# Reshaping a nanobody against a Pseudomonas acyl-CoA-binding protein

The starting design was a nanobody modelled against a largely helical stretch of an acyl-CoA-binding protein from Pseudomonas. All structures here are predictions, and every verdict on binding was computed from them rather than measured.

Target sequence: MNELDQRFKRATEIANRDIGFKPEAAVLLRSYALYKQATIGDIEGERPEPDEVVDIAKYAAWEQLEGMSSDEAKQQYVNLVEKTLAE

Starting nanobody: QVQLVESGGGLVQAGGSLRLSCAASGSMLSIVAMGWYRQAPGKERELVAAILLDGGLIYADSVKGRFTISRDNAKNTVYLQMNSLKPEDTAVYYCNFVKLSGLLGVLLSTDYWGKGTPVTVSS

Predicted structure:
């Protein structure tokens, strides 16, 4: 596992802990989208139904990352988690 | 956590207007969506209108052009302006705020609900 993969793994463990990491909703949506882009890639599938409010927000956040490479998404995820912890 | 207090419901004649308010208290940092649902007797609760974190608006087809959702960020308050009311709009209206949380790259959501404010539109 290379250095970026190790940093990505540690960042996901930090974001998952039940201490100190309580980001605002915008950070949560972006971190979710970056995680999905890093681990799955570009979003696929149908848009959510109009009344699925949370799914619409998640879809929009992930769709904005279309075309971003896995390594780029991992790096941005790490940066986001580290920035949020410093605040 | 988040507490919601609705106001503005009542009895109104068809063609009339009402403005619903929902005041929120507590932490807003994790709130991704705010909105209104309604439930008429014998029916399932349905979405009426919502505001997303990015400002996106969602309306049920049955209320488009008649209802307007808005928010006052300084007061943590969400409004529903209901114009051209019809008897079919008769329902209990519930304010809803949706909180996000994360776990292992999975977003979880928690709904907060008000107690509801009844709206009756007479013919």
């Amino acid at each position: 596992m290379n250095e970026l993969d190790q940093r990505f793994k540690r960042a996901t463990e930090i974001a998952n802990r039940d201490i100190g990491f309580k980001p605002e909703a915008a950070v949560l949506l972006r971190s979710y989208a970056l995680y999905k882009q890093a681990t799955i890639g570009d979003i696929e599938g149908e848009r959510p139904e109009p009344d699925e409010v949370v799914d619409i927000a998640k879809y929009a956040a992930w769709e904005q990352l279309e075309g971003m490479s896995s390594d780029e998404a991992k790096q941005q995820y790490v940066n986001l988690v580290e920035k949020t912890l410093a605040e | 956590q988040v507490q919601l207090v609705e106001s503005g419901g009542g009895l109104v004649q068809a063609g009339g207007s009402l403005r619903l308010s929902c005041a929120a208290s507590g932490s807003m940092l994790s709130i991704v969506a705010m909105g209104w649902y309604r439930q008429a007797p014998g029916k399932e609760r349905e979405l009426v209108a919502a505001i997303l974190l990015d400002g996106g608006l969602i309306y049920a087809d049955s209320v488009k052009g008649r209802f307007t959702i808005s928010r006052d960020n300084a007061k943590n308050t969400v409004y529903l302006q209901m114009n051209s009311l019809k008897p079919e709009d008769t329902a209990v209206y519930y304010c809803n705020f949706v909180k996000l949380s994360g776990l292992l790259g999975v977003l979880l959501s928690t709904d907060y609900w008000g107690k509801g404010t009844p709206v009756t539109v007479s013919s």

Residues are numbered sequentially along each chain, not by an antibody scheme.

The binder's CDR1 lay along target Glu24, Ala25 and Leu29, with CDR2 Leu53 beside target Ala25 and Ala26. Binder Leu47, Ala50 and Ile58 gathered around target Val53. In CDR3, Val98 and Ser109 met target Val54, Leu100 met target Leu29, Leu104 reached target Asn16, and Leu107 spanned target Leu28, Leu29, Tyr32 and Lys58.

Each candidate carried replacements in the binder and was compared with the working design, the best one up to that point.

## Candidate 1: L53H and G102Q

With L53H and G102Q, predicted affinity was higher. His53 in CDR2 kept the leucine's contact with target Ala26 and exchanged target Ala25 for Leu29. Gln102 hydrogen-bonded to target Asn16, where glycine had only grazed Ala15 and Leu28. The binder backbone's bond to Asn16 moved from Leu104 to Gly105. Either the ring or the new amide could have helped, and both entered the working design.

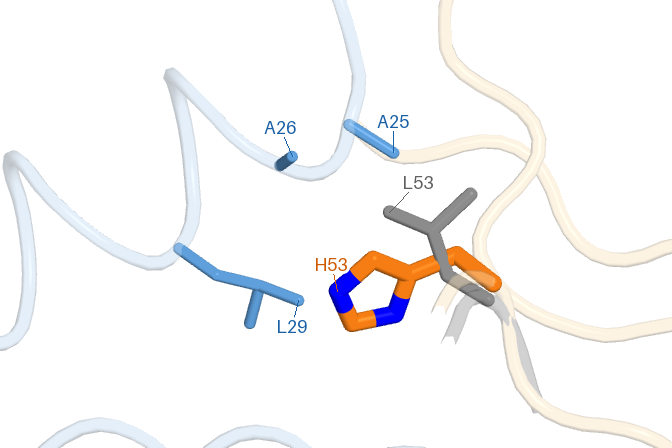
L53H beside target Ala25, Ala26 and Leu29, with the old side chain gray, the new one orange and target residues blue. Dashes in these pictures mark polar contacts in a single prediction; the text goes by what most predictions agree on, which may be fewer bonds.

## Candidate 2: L29S and L104Y

L29S with L104Y left predicted affinity essentially unchanged. Binder Ser29 gave up the leucine's packing against target Pro23 and Glu24 and its backbone bond to Ala25. Tyr104 gained packing and a backbone bond at target Asn16, while binder Gln102 lost its bond there. Gains and losses may have cancelled, and the working design stayed.

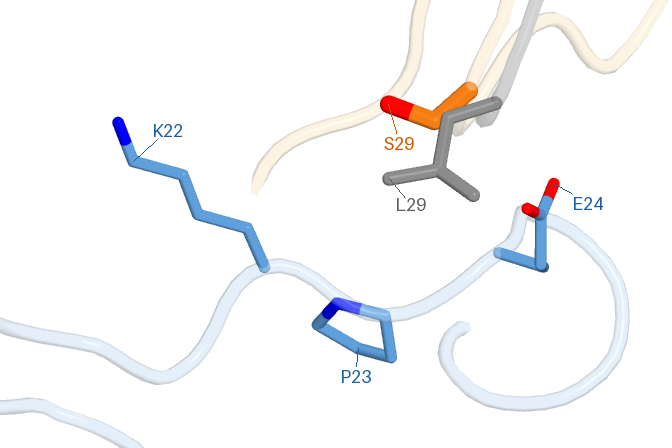
L29S next to target Lys22, Pro23 and Glu24.

## Candidate 3: V98I and L104A

V98I and L104A together were predicted to strengthen binding. Binder Val98 had only skimmed target Val54, but isoleucine, one carbon larger, settled against both Val53 and Val54. Ala104 brushed target Asn16 just as leucine had. Better filling of the hydrophobic patch is the likelier explanation, and both replacements were carried forward.

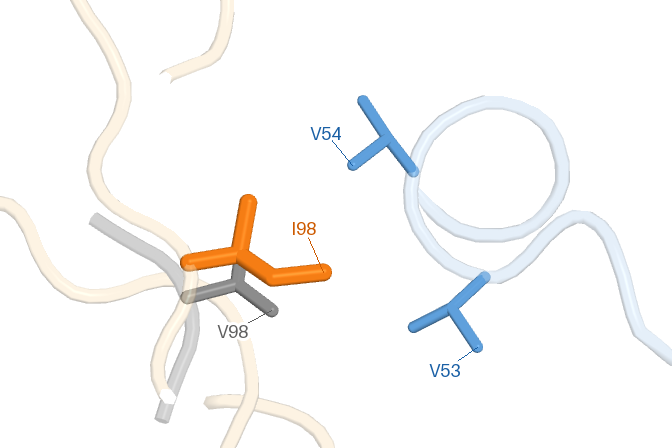
V98I at target Val53 and Val54.

## Candidate 4: L29H and L100Y

Predicted affinity fell sharply with L29H and L100Y. Binder His29 made only glancing contact with the target's Lys22 to Glu24 loop, where leucine had rested. Tyr100 kept target Leu29 and reached Val54 and Lys58, hydrogen-bonding to the Val54 backbone, but abandoned Ala25 and Leu28. The new bond apparently could not repay the lost packing, and neither replacement was kept.

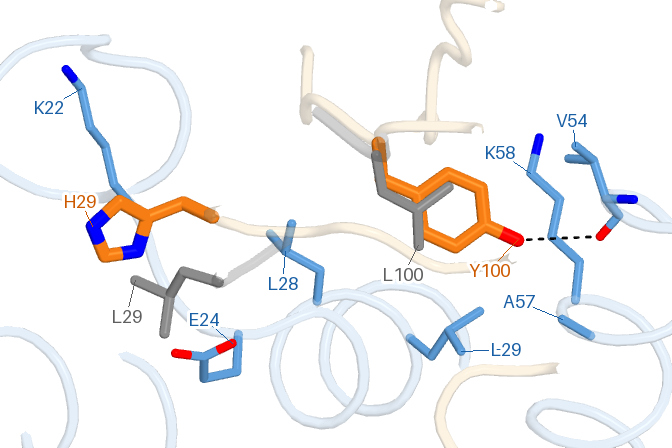
L100Y and L29H among target Lys22, Glu24, Leu28, Leu29, Val54, Ala57 and Lys58.

## Candidate 5: S30W, L52A and L107D

S30W, L52A and L107D gave a much lower predicted affinity and no reliable model of the complex. Previously, binder Ser30 had bonded to the backbone of target Pro23, Leu52 had skirted target Val53 and Ile56, and Leu107 had lain against target Leu28, Tyr32 and Lys58. Losing the hydroxyl or placing a charge against nonpolar surface could each be costly. The candidate was dropped.

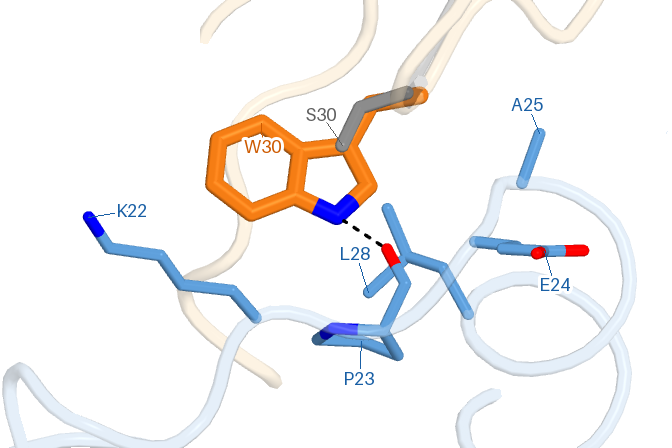
S30W near target Lys22 through Ala25 and Leu28.

## Candidate 6: L100M and S101N

L100M with S101N was predicted to weaken binding. Met100 retained target Leu29 and reached Lys58 but, like tyrosine earlier, left Ala25 and Leu28. Asn101 stayed at the fringe of target Leu28, as serine had. Leucine's compact branch may fit position 100 better, and the working design was retained.

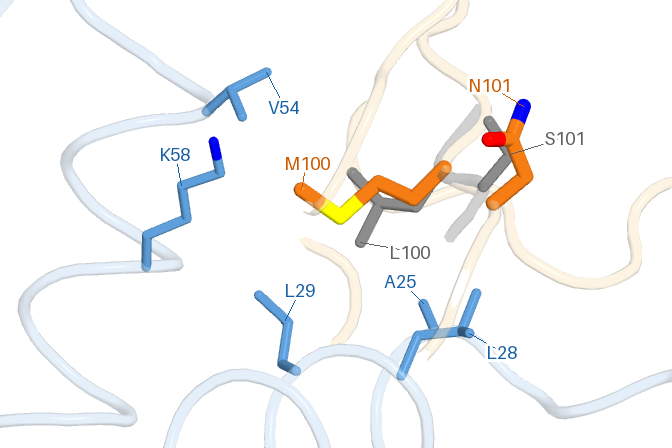
L100M and S101N with target Ala25, Leu28, Leu29, Val54 and Lys58.

## Candidate 7: L52F and I98M

Predicted affinity held about level with L52F and I98M. Phe52 turned a marginal contact into packing against target Val53, Ile56 and Ala57, while Met98 covered the same two target valines as isoleucine. The contacts do not explain why the extra coverage brought no gain. Neither replacement was adopted.

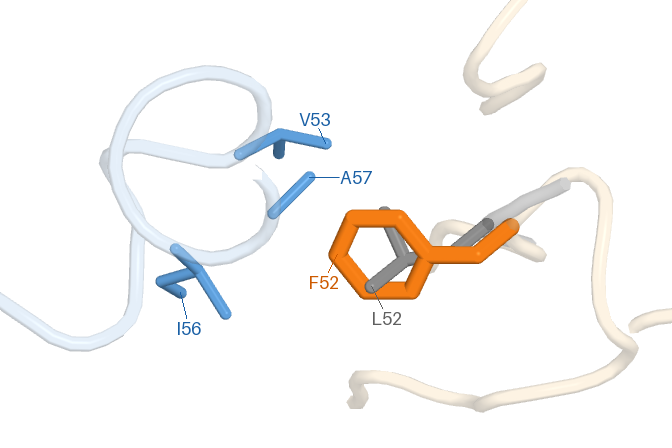
L52F beside target Val53, Ile56 and Ala57.

## Candidate 8: V32M and L107I

The pairing of V32M and L107I lowered predicted affinity. Binder Met32 leaned on target Val54, one of several residues that valine had lightly brushed. Ile107 kept target Tyr32 and Lys58 but lost Leu28, perhaps because it branches closer to the backbone. Binder Ser109 also slipped off target Val54, and the pair was set aside.

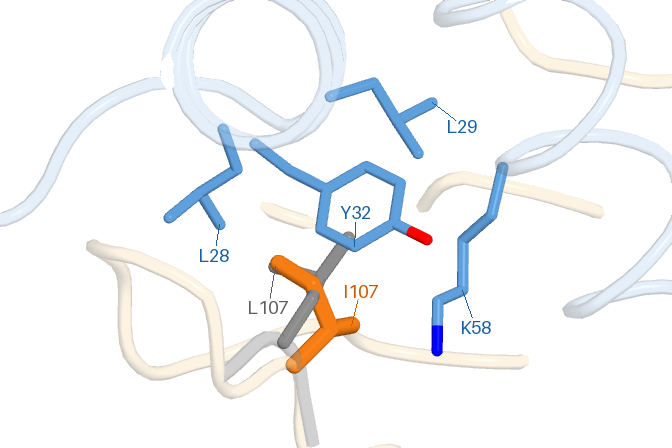
L107I facing target Leu28, Leu29, Tyr32 and Lys58.

## Candidate 9: V32N, L52Y and G105E

V32N, L52Y and G105E were predicted to weaken binding greatly, leaving the nanobody's placement uncertain. The original residues had made only light contacts: binder Val32 and Leu52 with mostly nonpolar target surface, and Gly105 with target Asn16. All three replacements added polar groups, which may have been hard to bury, but no single cause stands out. None was kept.

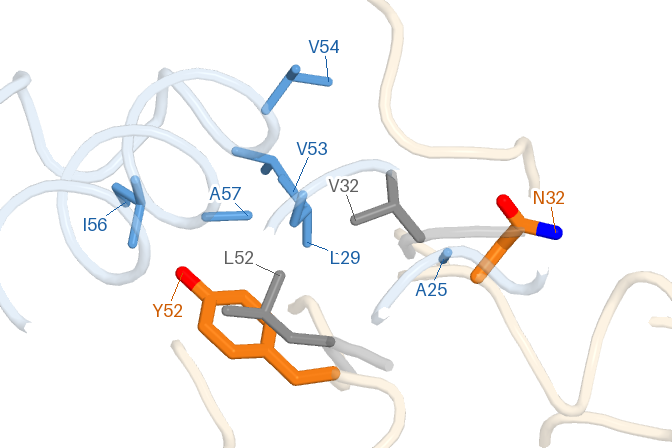
V32N and L52Y laid onto the earlier design's pose, near target Ala25, Leu29, Val53, Val54, Ile56 and Ala57.

## Candidate 10: L29D and L107P

With L29D and L107P, predicted affinity was lower. Binder Asp29 found no consistent partner along the target's Lys22 to Glu24 loop, possibly repelled by Glu24. Pro107 held target Tyr32 and Lys58 but no longer covered Leu28. The working design kept both leucines.

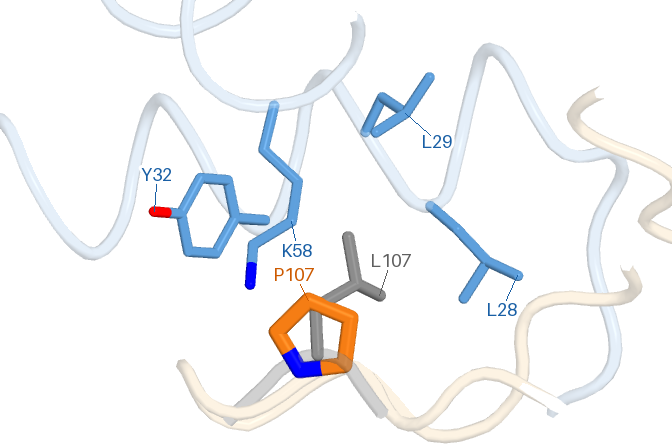
L107P alongside target Leu28, Leu29, Tyr32 and Lys58.

## Candidate 11: I58L, Q102G and L103M

Predicted affinity rose with I58L, Q102G and L103M. Binder Leu103 had merely grazed target Asn16, whereas Met103 nestled among target Phe21, Leu28, Ser31, Val81 and Thr84, its backbone hydrogen-bonded to Tyr77. Restoring Gly102, in place of a glutamine by then making only faint contacts, may have freed the loop to get there. Binder Leu58 added target Ile56 to Val53, and Ala104 closed onto target Ala15 and Asn16, although binder Leu29 lost packing on its target loop. The methionine looks the strongest contributor but was not tested alone. All three joined the working design.

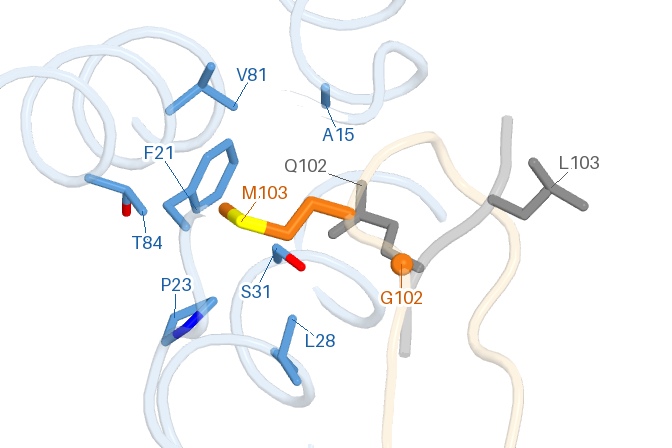
L103M and Q102G, with the old binder laid onto the new pose, among target Ala15, Phe21, Pro23, Leu28, Ser31, Val81 and Thr84.

## Candidate 12: S30N and L107S

S30N and L107S were predicted to weaken binding. Asn30 lost serine's hydrogen bond to the backbone of target Pro23. Ser107 made a backbone bond to target Lys58 but surrendered leucine's packing across Leu28, Leu29, Tyr32 and Lys58, probably a poor trade. The candidate went no further.

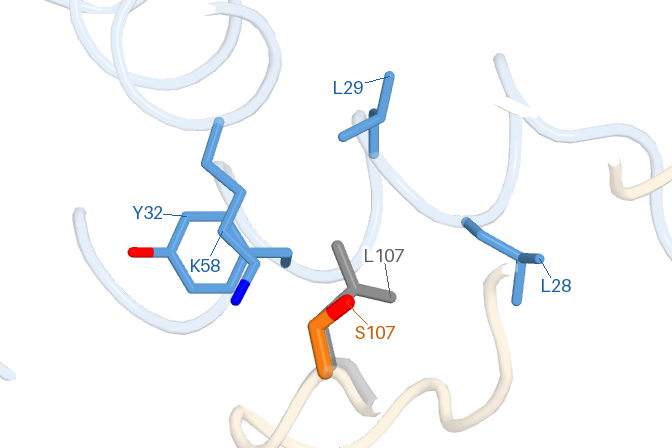
L107S opposite target Leu28, Leu29, Tyr32 and Lys58.

## Candidate 13: M103L and A104L

Returning to leucines through M103L and A104L reduced predicted affinity. Leu103 left the pocket around target Phe21 and Val81 and only skimmed Asn16, while Leu104 shifted from target Ala15 toward Thr12. Gly102 was still present, so glycine alone did not secure the pocket. Methionine's flexibility, alanine's small size or both seemed necessary, and both stayed.

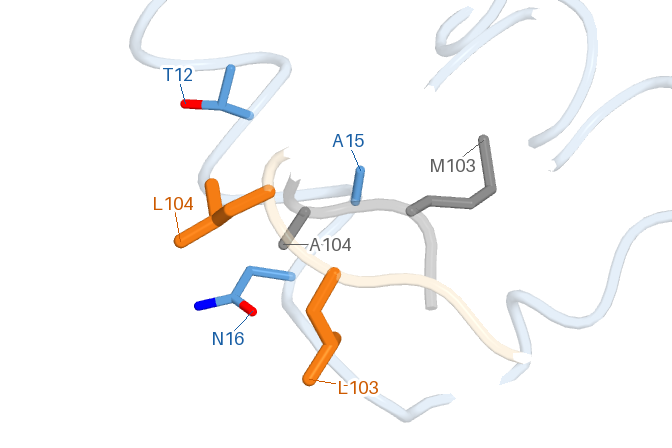
M103L and A104L, with the old binder laid onto the new pose, near target Thr12, Ala15 and Asn16.

## Candidate 14: I98R and A104M

Predicted affinity was lower for I98R with A104M. Arg98 still lay against target Val53 and Val54 but brought a charge to that nonpolar patch. Met104 reached target Thr12 and Tyr35, while binder Met103 lost target Leu28, Ser31 and its bond to Tyr77. A larger neighbor may have pulled it partly out of its pocket. The pair was rejected.

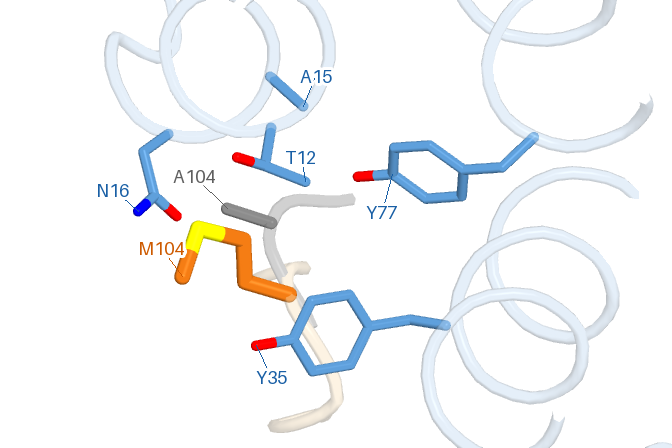
A104M among target Thr12, Ala15, Asn16, Tyr35 and Tyr77.

## Candidate 15: A33L and S101W

A33L and S101W caused a large drop in predicted affinity. Leu33 pressed on target Val53, which alanine had only approached, and Trp101 gained nothing over serine at target Leu28. Meanwhile, binder Leu58, Ile98 and Met103 lost target Ile56, Val53 and Leu28, respectively. The added bulk seemingly displaced established contacts, and the working design stood.

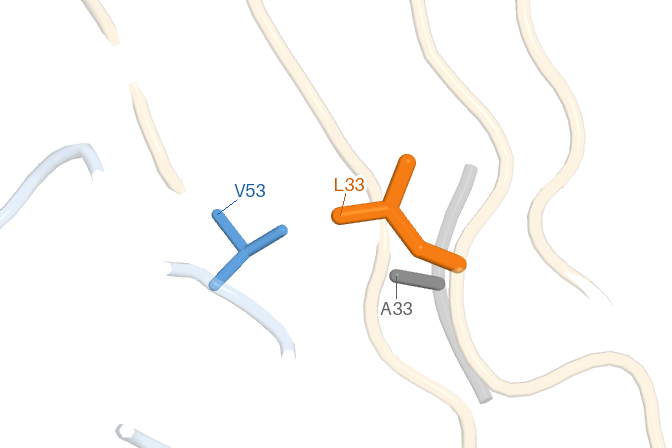
A33L next to target Val53.

## Candidate 16: S101T, G102D and L107I

The combination of S101T, G102D and L107I was predicted to weaken binding. Thr101 and Asp102 remained peripheral to target Leu28, and Ile107 lost target Leu28 and Lys58. Binder Met103 also lost target Thr84 and its bond to Tyr77, perhaps because the loop was less pliable without glycine. These replacements were discarded.

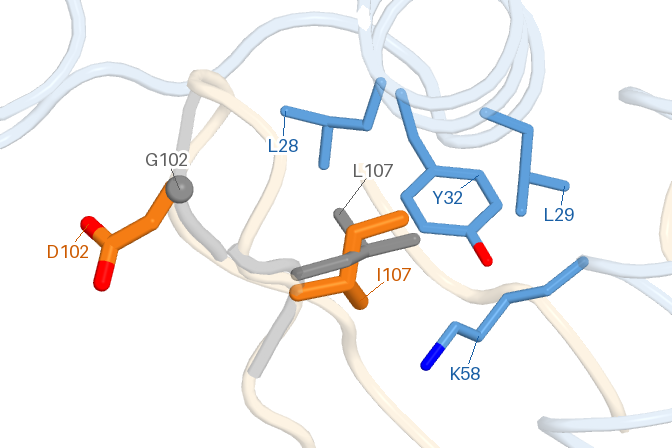
L107I and G102D with target Leu28, Leu29, Tyr32 and Lys58.

## Candidate 17: L29Y, S30E and V32F

With L29Y, S30E and V32F, predicted affinity was far lower. Binder Tyr29 and Glu30 had no lasting contacts, forfeiting CDR1's hydrogen bonds to target Ala25 and Pro23. Phe32 spread from target Ala25 to Leu29, Val54 and Ala57, yet binder Met103 lost target Phe21, Leu28 and Ser31. The remodelled CDR1 may have shifted the whole nanobody, and it was not retained.

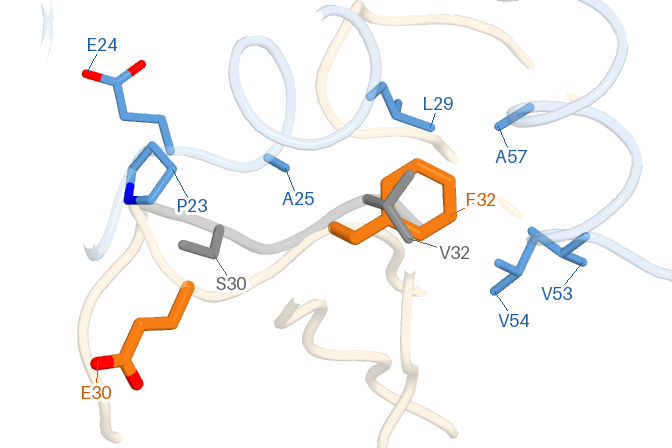
V32F and S30E near target Pro23, Glu24, Ala25, Leu29, Val53, Val54 and Ala57.

## Candidate 18: V32R and L58P

V32R and L58P were predicted to weaken binding severely, and no dependable arrangement emerged. Binder Val32 had rested on target Ala25, and Leu58 on target Val53 and Ile56. Arginine may have been too large and charged for its site, while proline could have distorted the CDR2 strand. The working design was unchanged.

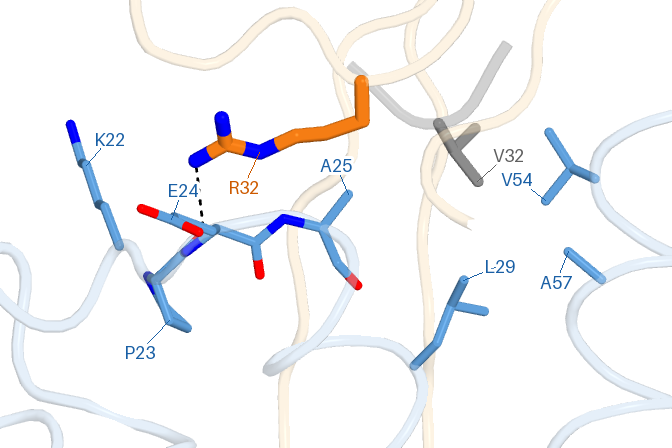
V32R near target Lys22 through Ala25, Leu29, Val54 and Ala57.

## What this target wants from a binder

Candidate 11 was the best overall, with a confidently modelled interface and a far higher predicted affinity than the start. It carried L53H, I58L, V98I, L103M and L104A.

Final nanobody: QVQLVESGGGLVQAGGSLRLSCAASGSMLSIVAMGWYRQAPGKERELVAAILHDGGLLYADSVKGRFTISRDNAKNTVYLQMNSLKPEDTAVYYCNFIKLSGMAGVLLSTDYWGKGTPVTVSS

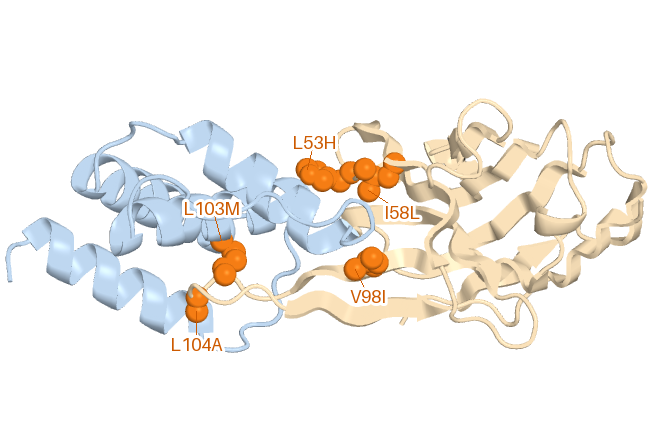
The final complex, with the target pale blue, the binder pale orange and side chains that differ from the start as orange spheres.

Replacements always came in groups, so preferences at single positions are inferences. The predictions favor well-fitted hydrophobic side chains in three areas. Binder Met103 fills the pocket around target Phe21, Leu28 and Val81, flanked by small Gly102 and Ala104. Binder Leu100 and Leu107 cover target Leu28 and Leu29, with Leu107 extending to Tyr32 and Lys58. Binder Leu47, Leu58 and Ile98 enclose the patch formed by target Val53, Val54 and Ile56.

Around the target's Pro23 to Ala26 stretch, the models favor binder Ser30 and the Leu29 backbone for hydrogen bonding, compact Val32, and the ring of His53. They argue against charge on the nonpolar patches, extra bulk at binder positions 32, 33 and 101, and any substitute tried for Leu100 or Leu107. Above all, they disfavor new contacts that come at the cost of unseating binder Met103.